# Fitting a Helical Minibinder to a Bacterial CdiI Domain

A surface that mixes charged and nonpolar groups poses a double problem: a binder must cover the nonpolar atoms while compensating any polar group it removes from water. The site considered here, on a bacterial CdiI immunity protein domain-containing protein, sets carboxylates and arginines beside valine, cysteine and tyrosine side chains.

Target sequence: MPYYSEIHYWLSTYCNVGSSDQRAVETFVDCETRERVHSLRTQLYAVSQGKYDEEEFIRQLGRERKNRHGSFQAWAKIMLQWIAQYSRN

Starting binder sequence: SSDDTLEQKIAKAKRTASFIEGIINSEDLNFSKAASAFIIVKRLMEKFGYDDFVKELKKAFKDASDSAKKQVEAALEAVEEVIEILKAQ

Predicted complex (target, then binder):
Amino acid sequence: MPYYSEIHYWLSTYCNVGSSDQRAVETFVDCETRERVHSLRTQLYAVSQGKYDEEEFIRQLGRERKNRHGSFQAWAKIMLQWIAQYSRN
Amino acid sequence: SSDDTLEQKIAKAKRTASFIEGIINSEDLNFSKAASAFIIVKRLMEKFGYDDFVKELKKAFKDASDSAKKQVEAALEAVEEVIEILKAQ
């Protein structure tokens, strides 16, 4: 299964500070280059298509995210919506 | 070299400053969160080219209406706050 390095960078840098996923995405889009935002989008799209290891994602993203959104696929779709929204800023 | 307009850069700087204030003022601030704040500030400064951004703000201030001058002053304060947060780490 793929290792999603850009998702991990986002988690460790923008989320670990106690931020919500939404504010973390907004800040990521504000501060990072378009190339890096595109890389995150590409990885989230793969997750939204079911291309991820469930057990690995529970370890990295946490069961709470799965429970909150119903699945990591649903979580990824919401994240993609926010990236699209904040890329227009 | 950013595709962002000056107005977009100002808004992003203000949002980033607010995000960083939240980290610095958190009850559970630790070394990892401080390092993340540093990284985020560094990424924004790299994205905008700090010297070029300040030059754009000063030019806009010279040419602006009174209302626009307040917005430019707020952006300069946000950039300065970001720099001060960086120095405090």
């Amino acid at each position: 299964m793929p290792y999603y390095s850009e998702i991990h960078y986002w988690l460790s840098t923008y989320c670990n500070v106690g931020s919500s996923d939404q504010r973390a995405v907004e800040t990521f889009v504000d501060c990072e280059t378009r190339e890096r935002v595109h890389s995150l989008r590409t990885q989230l799209y793969a997750v939204s298509q079911g291309k991820y290891d469930e057990e690995e994602f529970i370890r990295q993203l946490g069961r709470e995210r799965k429970n909150r959104h119903g699945s990591f696929q649903a979580w990824a779709k919401i994240m993609l919506q926010w990236i699209a929204q904040y890329s227009r800023n | 070299s950013s595709d962002d307009t000056l107005e977009q850069k100002i808004a992003k700087a203000k949002r980033t400053a607010s995000f960083i204030e939240g980290i610095i003022n958190s009850e559970d601030l630790n070394f990892s969160k401080a390092a993340s704040a540093f990284i985020i500030v560094k990424r924004l400064m790299e994205k905008f080219g700090y010297d070029d951004f300040v030059k754009e703000l000063k030019k806009a201030f010279k040419d602006a209406s009174d209302s626009a001058k307040k917005q430019v002053e707020a952006a300069l304060e946000a950039v300065e706050e970001v720099i001060e947060i960086l120095k405090a780490q």

The 89-residue minibinder engages the site mainly through its first two helices. Helix 1 lies against target residues that include Val17, Arg23, Glu26 and Asp30, while helix 2 reaches from the target's Ser12 and Thr13 to its Cys31 and Glu32.

All structures and binding outcomes described here are computed, not measured. Each mutant is compared with the template, meaning the best design so far, which is initially the starting binder. Edits always refer to the binder.

## 1. Lys12Gln, Lys33Arg and Leu44Gln

The mutant combining Lys12Gln, Lys33Arg and Leu44Gln greatly underperforms in silico. The edited positions still touch target Asp30, Val17 and Cys31, respectively. Binder Arg33 and Ser32 gain hydrogen bonds with target Asn16, while binder Ser36 loses its bond to the backbone of target Thr13. Removing a positive charge beside Asp30 may be costly, but the edits' effects cannot be separated.

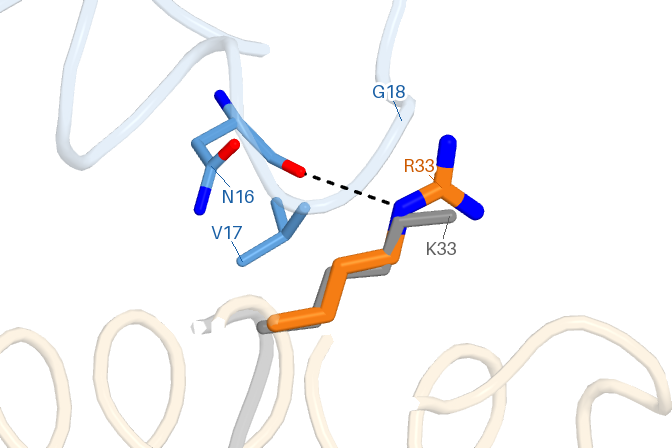
Lys33Arg is shown with the old side chain in gray, the new one in orange, and target Asn16, Val17 and Gly18 in blue. The close-ups each come from a single predicted structure, whose polar contacts are dashed; the text counts only contacts that most of the models share.

## 2. Ser32Gln

Ser32Gln leaves predicted binding about the same. The serine hydrogen-bonds to target Asn16, whereas glutamine finds no lasting partner. That bond therefore seems to contribute little, perhaps because water can replace it. The template keeps its serine.

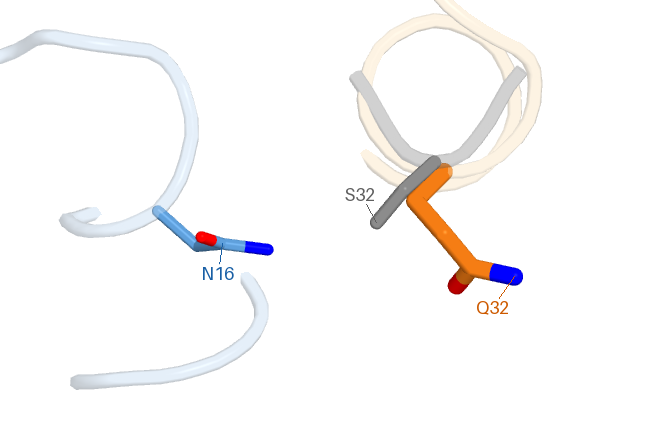
Ser32Gln is shown beside target Asn16.

## 3. Ser32Phe, Lys33Arg and Arg43Leu

Together, Ser32Phe, Lys33Arg and Arg43Leu give a large predicted loss. In the template, position 32 bonds to target Asn16, position 33 touches target Val17, and Arg43 forms a salt bridge with target Glu32. Leucine cannot make that ion pair, which is a plausible cause, although the mutant has no reliable bound structure to examine.

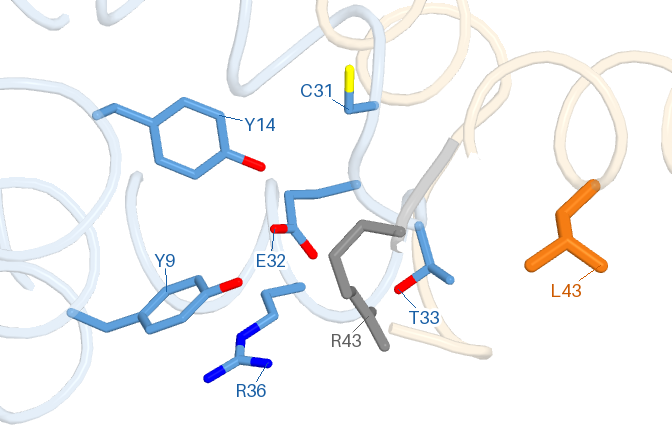
Arg43Leu is overlaid on the template's pose near target Cys31, Glu32 and Arg36.

## 4. Arg15Tyr, Ser36Phe and Ile40Phe

With Arg15Tyr, Ser36Phe and Ile40Phe, the design is a far poorer predicted binder, and its placement becomes uncertain. Aromatic rings replace an arginine paired with target Glu26 and Asp30, a serine bonded to the target backbone at Ser12 and Thr13, and an isoleucine resting on target Tyr14. Lost polar interactions and added bulk could both contribute.

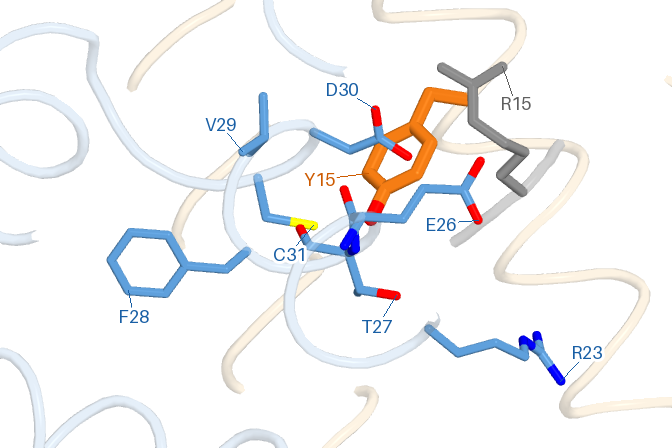
Arg15Tyr is overlaid on the template's pose near target Glu26, Thr27 and Asp30.

## 5. Arg15Trp

Arg15Trp alone is predicted to destabilize the complex severely. Arginine's guanidinium group forms salt bridges with target Glu26 and Asp30, whereas the tryptophan mutant has no well-defined binding mode. A bulky, neutral indole is probably a poor match for these carboxylates, which lie about a helical turn apart.

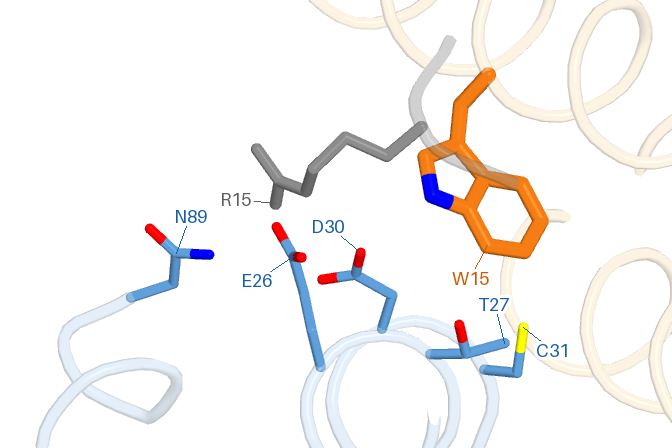
Arg15Trp appears with target Glu26, Thr27, Asp30, Cys31 and Asn89.

## 6. Ile23Val

The Ile23Val mutant roughly matches the template in silico and is not adopted. Valine, one carbon smaller, still reaches target Val17, so either branched side chain appears adequate. Elsewhere, binder Ser32 gains a backbone hydrogen bond with target Asn16, and binder Ser36 loses its bond to target Thr13.

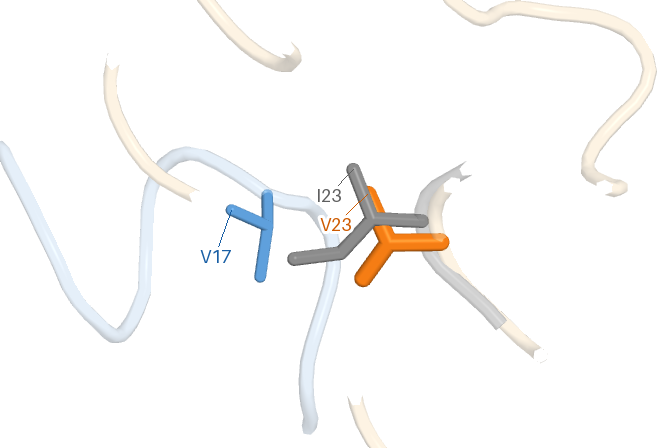
Ile23Val is shown next to target Val17.

## 7. Ser18Trp, Phe19Tyr and Ser36Tyr

Ser18Trp, Phe19Tyr and Ser36Tyr jointly underperform in silico by a wide margin. In the template, Ser18 only grazes target Arg23, Phe19 nestles among target Val17, Ser19, Arg23 and Thr27, and Ser36 bonds to the target backbone. Every edit adds volume, which suggests crowding, but the modelled complex is too uncertain to show where.

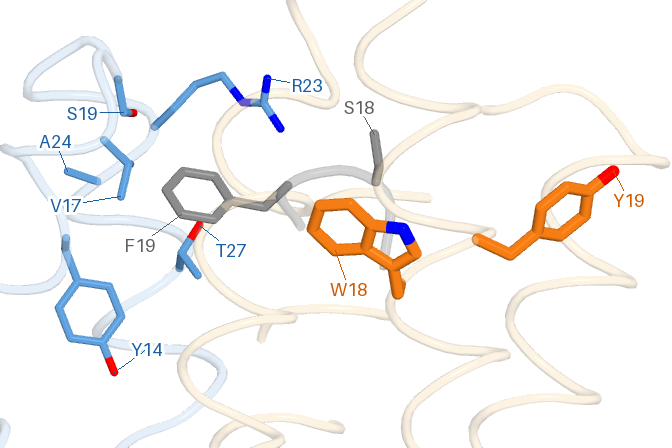
Phe19Tyr and Ser18Trp are overlaid on the template's pose near target Val17, Ser19, Arg23 and Thr27.

## 8. Ser36Leu

Ser36Leu produces a large predicted loss by itself. Serine sits against target Thr13 and hydrogen-bonds to the target backbone at Ser12 and Thr13; with leucine, no dependable bound arrangement emerges. Leucine's side chain cannot form such bonds and probably needs more room than this close approach allows. The aromatic edits at this position may suffer similarly.

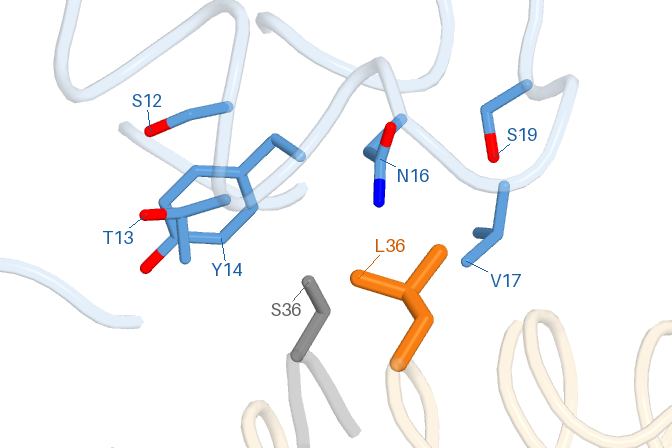
Ser36Leu is drawn among target Ser12, Thr13, Tyr14, Asn16 and Val17.

## 9. Asp3Glu, Lys12His and Ser36Tyr

Combining Asp3Glu, Lys12His and Ser36Tyr makes a much poorer predicted binder. The template's Asp3 pairs with target Arg34 and its Lys12 lies against target Asp30, but the mutant's contacts cannot be assigned with confidence. Given the Ser36Leu result, tyrosine beside target Ser12 and Thr13 is the leading suspect, though the other edits may contribute.

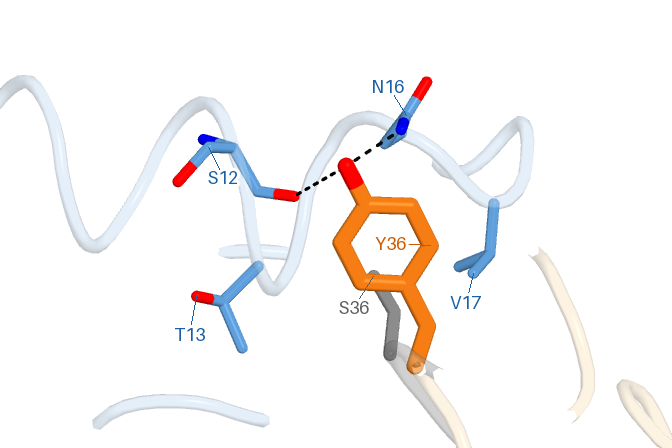
Ser36Tyr appears with target Ser12, Thr13, Asn16 and Val17.

## 10. Arg15Val

Arg15Val is predicted to destabilize the complex strongly. Valine still touches target Glu26, but the salt bridges to that residue and to target Asp30 disappear, and binder Asp3 stops packing against target Arg34. Since both a small and a large neutral replacement fare badly, arginine's charge and reach appear to matter more than contact alone.

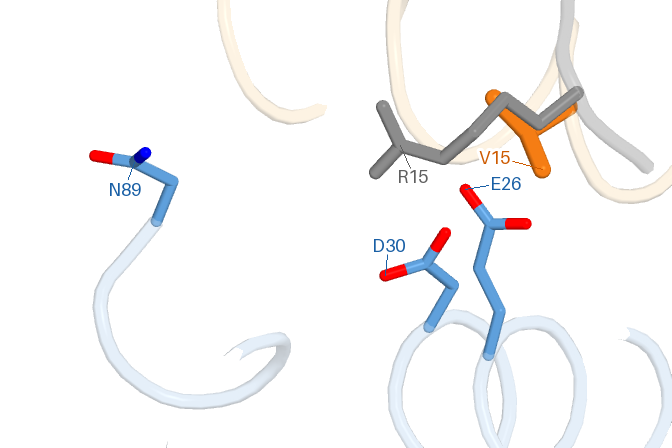
Arg15Val is shown with target Glu26, Asp30 and Asn89.

## 11. Arg43Tyr

The Arg43Tyr mutant underperforms badly in silico. Tyrosine stays against target Glu32 but gives up arginine's salt bridge to it and the contact with target Cys31. Packing between binder Asp3 and target Arg34 is also lost. The edit does remove a positive charge near target Arg36, but any relief from repulsion seems too small to compensate.

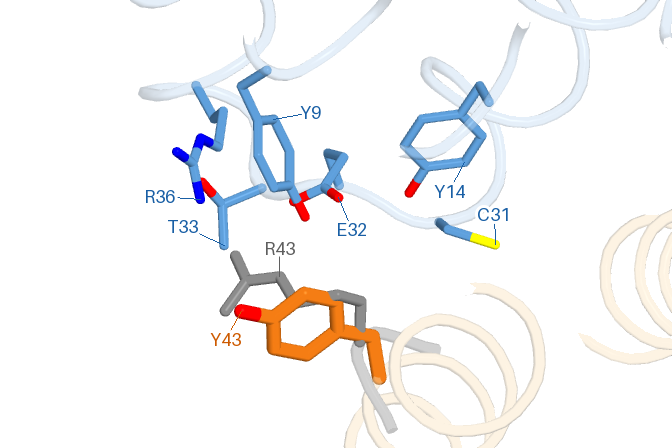
Arg43Tyr is drawn near target Tyr9, Cys31, Glu32 and Arg36.

## 12. Leu44Ala

The Leu44Ala mutant outperforms the template in silico and takes its place. Leucine rests on target Cys31, which alanine hardly reaches. Binder Phe48 now meets that cysteine, and binder Phe19 adds contact with target Tyr14. In exchange, binder Asp3 and Arg15 lose packing against target Arg34 and Glu26, respectively, and binder Ser32 loses its bond to target Asn16. The smaller side chain may let the helices settle into a better fit.

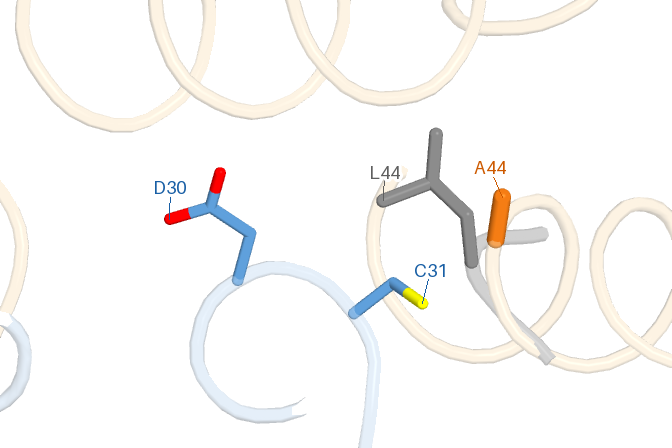
Leu44Ala is shown beside target Asp30 and Cys31.

## 13. Asp4Glu, Lys12Arg and Ile40Leu

Adding Asp4Glu, Lys12Arg and Ile40Leu to the Ala44 template brings a large predicted loss. Position 4 loses a marginal contact with target Asn89, while binder Arg12 gains a hydrogen bond to the backbone of target Asp30 and binder Arg15 regains packing against target Glu26. Leucine at position 40 keeps target Tyr14 but releases Thr13, and binder Ile39 leaves target Tyr9. Looser packing along helix 2 may outweigh the gains, although no edit is isolated.

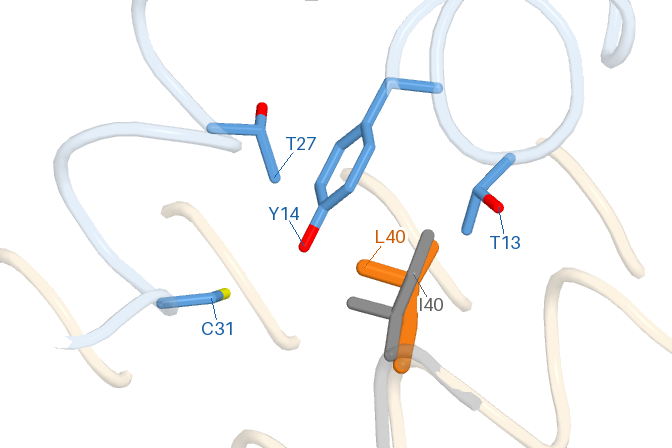
Ile40Leu appears with target Thr13, Tyr14, Thr27 and Cys31.

## 14. Arg15Lys, Phe19Tyr and Ile40Lys

The mutant carrying Arg15Lys, Phe19Tyr and Ile40Lys is a far poorer predicted binder, with no trustworthy bound geometry. Lysine at position 15 keeps the charge but may not span target Glu26 and Asp30 as arginine does. The other edits add a hydroxyl to a closely surrounded ring and put a charge where isoleucine covers target Thr13 and Tyr14. Any of these could be responsible.

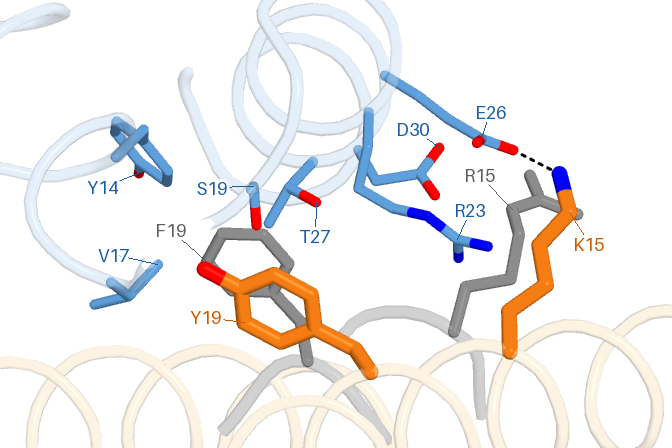
Phe19Tyr and Arg15Lys are drawn near target Tyr14, Val17, Arg23, Glu26 and Asp30.

## 15. Lys33Phe, Phe48Leu and Asp63Glu

Lys33Phe, Phe48Leu and Asp63Glu together are predicted to stabilize the complex, and all three join Ala44 in the template. Where lysine touches only target Val17, phenylalanine also covers target Asn16. Position 48 withdraws from target Cys31, which binder Ala44 now contacts, and position 63, on helix 3, has no persistent target partner before or after.

Binder Arg15 recovers packing against target Glu26 and binder Ser36 gains a bond to the backbone of target Thr13, while binder Arg43 loses one to target Tyr9. A flat ring lying on the target loop could explain the predicted gain, but the credit belongs to the combination.

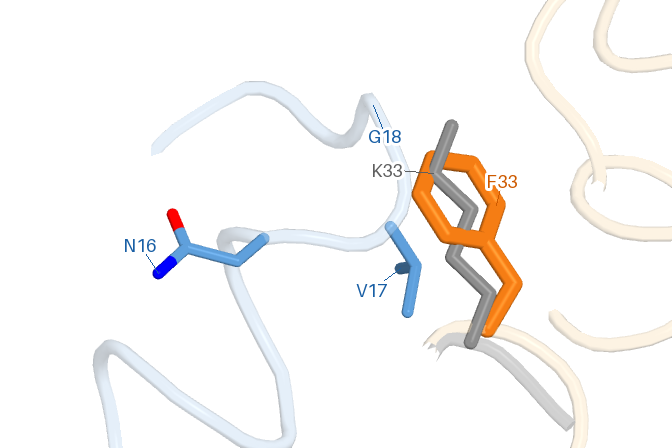
Lys33Phe is shown with target Asn16, Val17 and Gly18.

## 16. Asp3Phe, Phe19Tyr and Ile23Met

With Asp3Phe, Phe19Tyr and Ile23Met, the mutant greatly underperforms in silico and cannot be placed reliably. The edits remove the charge paired with target Arg34 and alter side chains that rest on target Val17. Every mutant containing Phe19Tyr fares badly, hinting that the ring's surroundings resist a hydroxyl, but each also carries other edits.

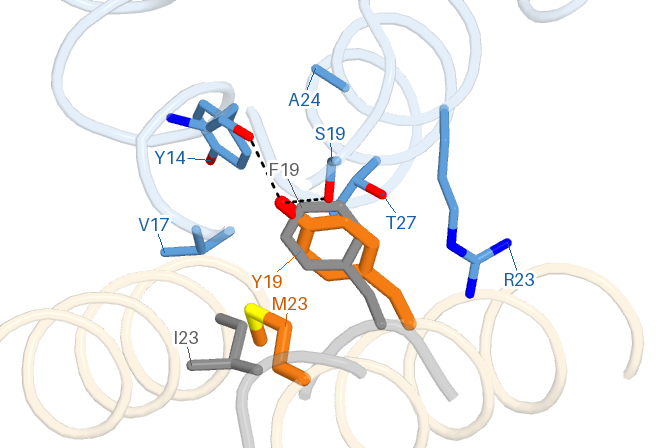
Phe19Tyr and Ile23Met appear near target Tyr14, Val17, Ser19, Arg23 and Thr27.

## 17. Ser36Asn

Ser36Asn causes a large predicted loss. The template's serine bonds to the backbone of target Ser12 and Thr13, whereas the mutant's binding mode is unresolved. Asparagine can form hydrogen bonds, so polarity alone seems insufficient. Taken with Ser36Leu, the result points to a tight limit on size.

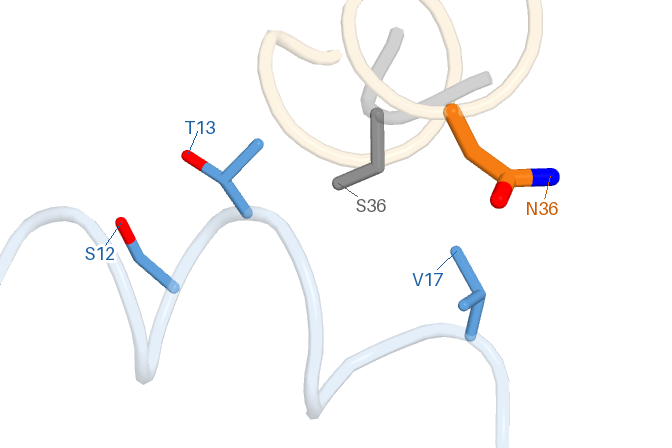
Ser36Asn is drawn beside target Ser12, Thr13 and Val17.

## 18. Asp3Glu

Asp3Glu is essentially neutral for predicted binding, so the template stands. Both acids form a salt bridge with target Arg34, and the binder's loop presumably accommodates the extra methylene. This makes the edit an unlikely cause of the loss in mutant 9.

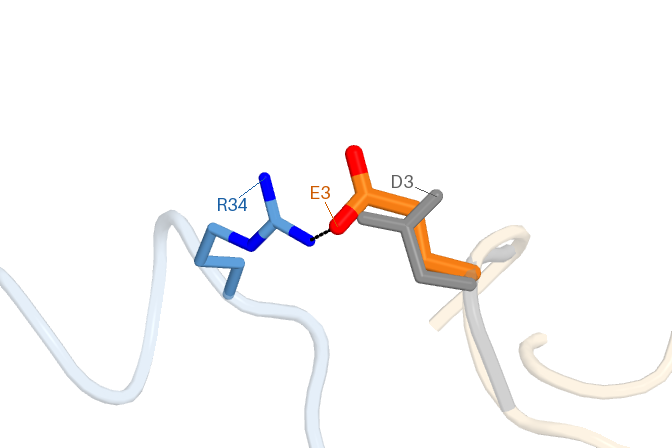
Asp3Glu is shown with target Arg34.

## 19. Ile39Phe

Ile39Phe yields a much poorer predicted binder. Isoleucine fits against target Tyr9 and Thr13, while the phenylalanine mutant has no convincing modelled complex. Both side chains are hydrophobic, so the ring's size or shape is the likely difficulty.

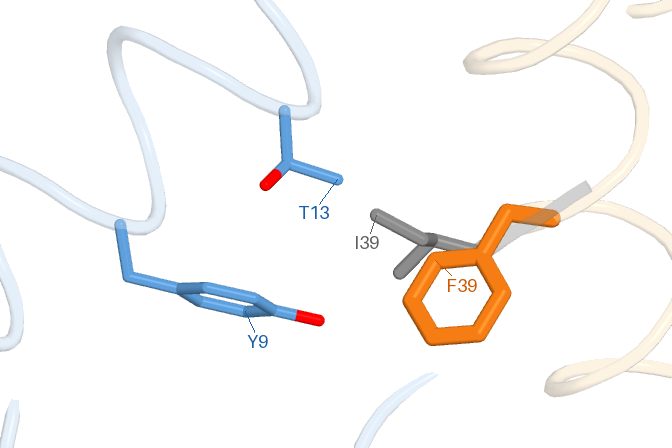
Ile39Phe appears beside target Tyr9 and Thr13.

## The resulting design

The best design overall is mutant 15, which differs from the start by Lys33Phe, Leu44Ala, Phe48Leu and Asp63Glu. It is a far better predicted binder than the starting design, and its interface is modelled with confidence.

Final binder sequence: SSDDTLEQKIAKAKRTASFIEGIINSEDLNFSFAASAFIIVKRAMEKLGYDDFVKELKKAFKEASDSAKKQVEAALEAVEEVIEILKAQ

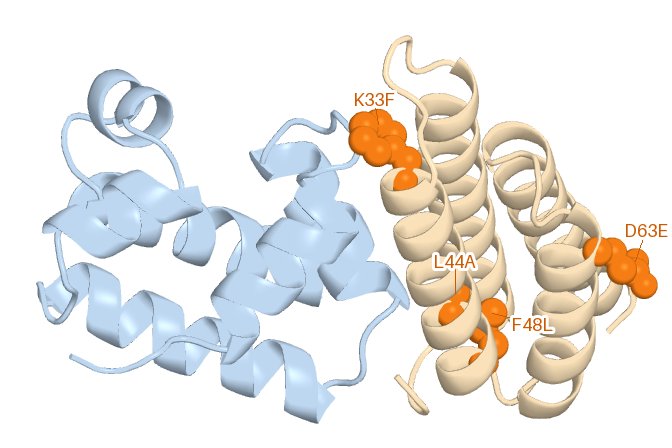
The whole final complex shows the target in pale blue and the binder in pale orange, with side chains that differ from the start as orange spheres.

## What this target wants from a binder

The predictions favor positive charge facing the target's acidic stretch: binder Arg15 against Glu26 and Asp30, and binder Arg43 against Glu32. Binder Lys47, never edited, bonds to the target backbone nearby. At binder position 36 they favor serine, which is small enough to approach and bond to the backbone of target Ser12 and Thr13.

Around these polar anchors, the favored design uses closely fitted nonpolar side chains. Binder Phe19 lies among target Tyr14, Val17, Ser19, Arg23 and Thr27, and binder Ile39 and Ile40 cover target Tyr9, Thr13 and Tyr14. Alanine is preferred to leucine at position 44, beside target Cys31, and binder Phe33 rests on target Asn16 and Val17. The evidence for positions 19, 33 and 40 comes only from combined edits. Glutamate at position 3, valine at 23 and glutamine at 32 are tolerated without predicted benefit.

The predictions argue against neutralizing binder Arg15 or Arg43, enlarging Ser36, or placing phenylalanine at position 39. On this surface, added bulk is an unreliable substitute for matched charge and shape.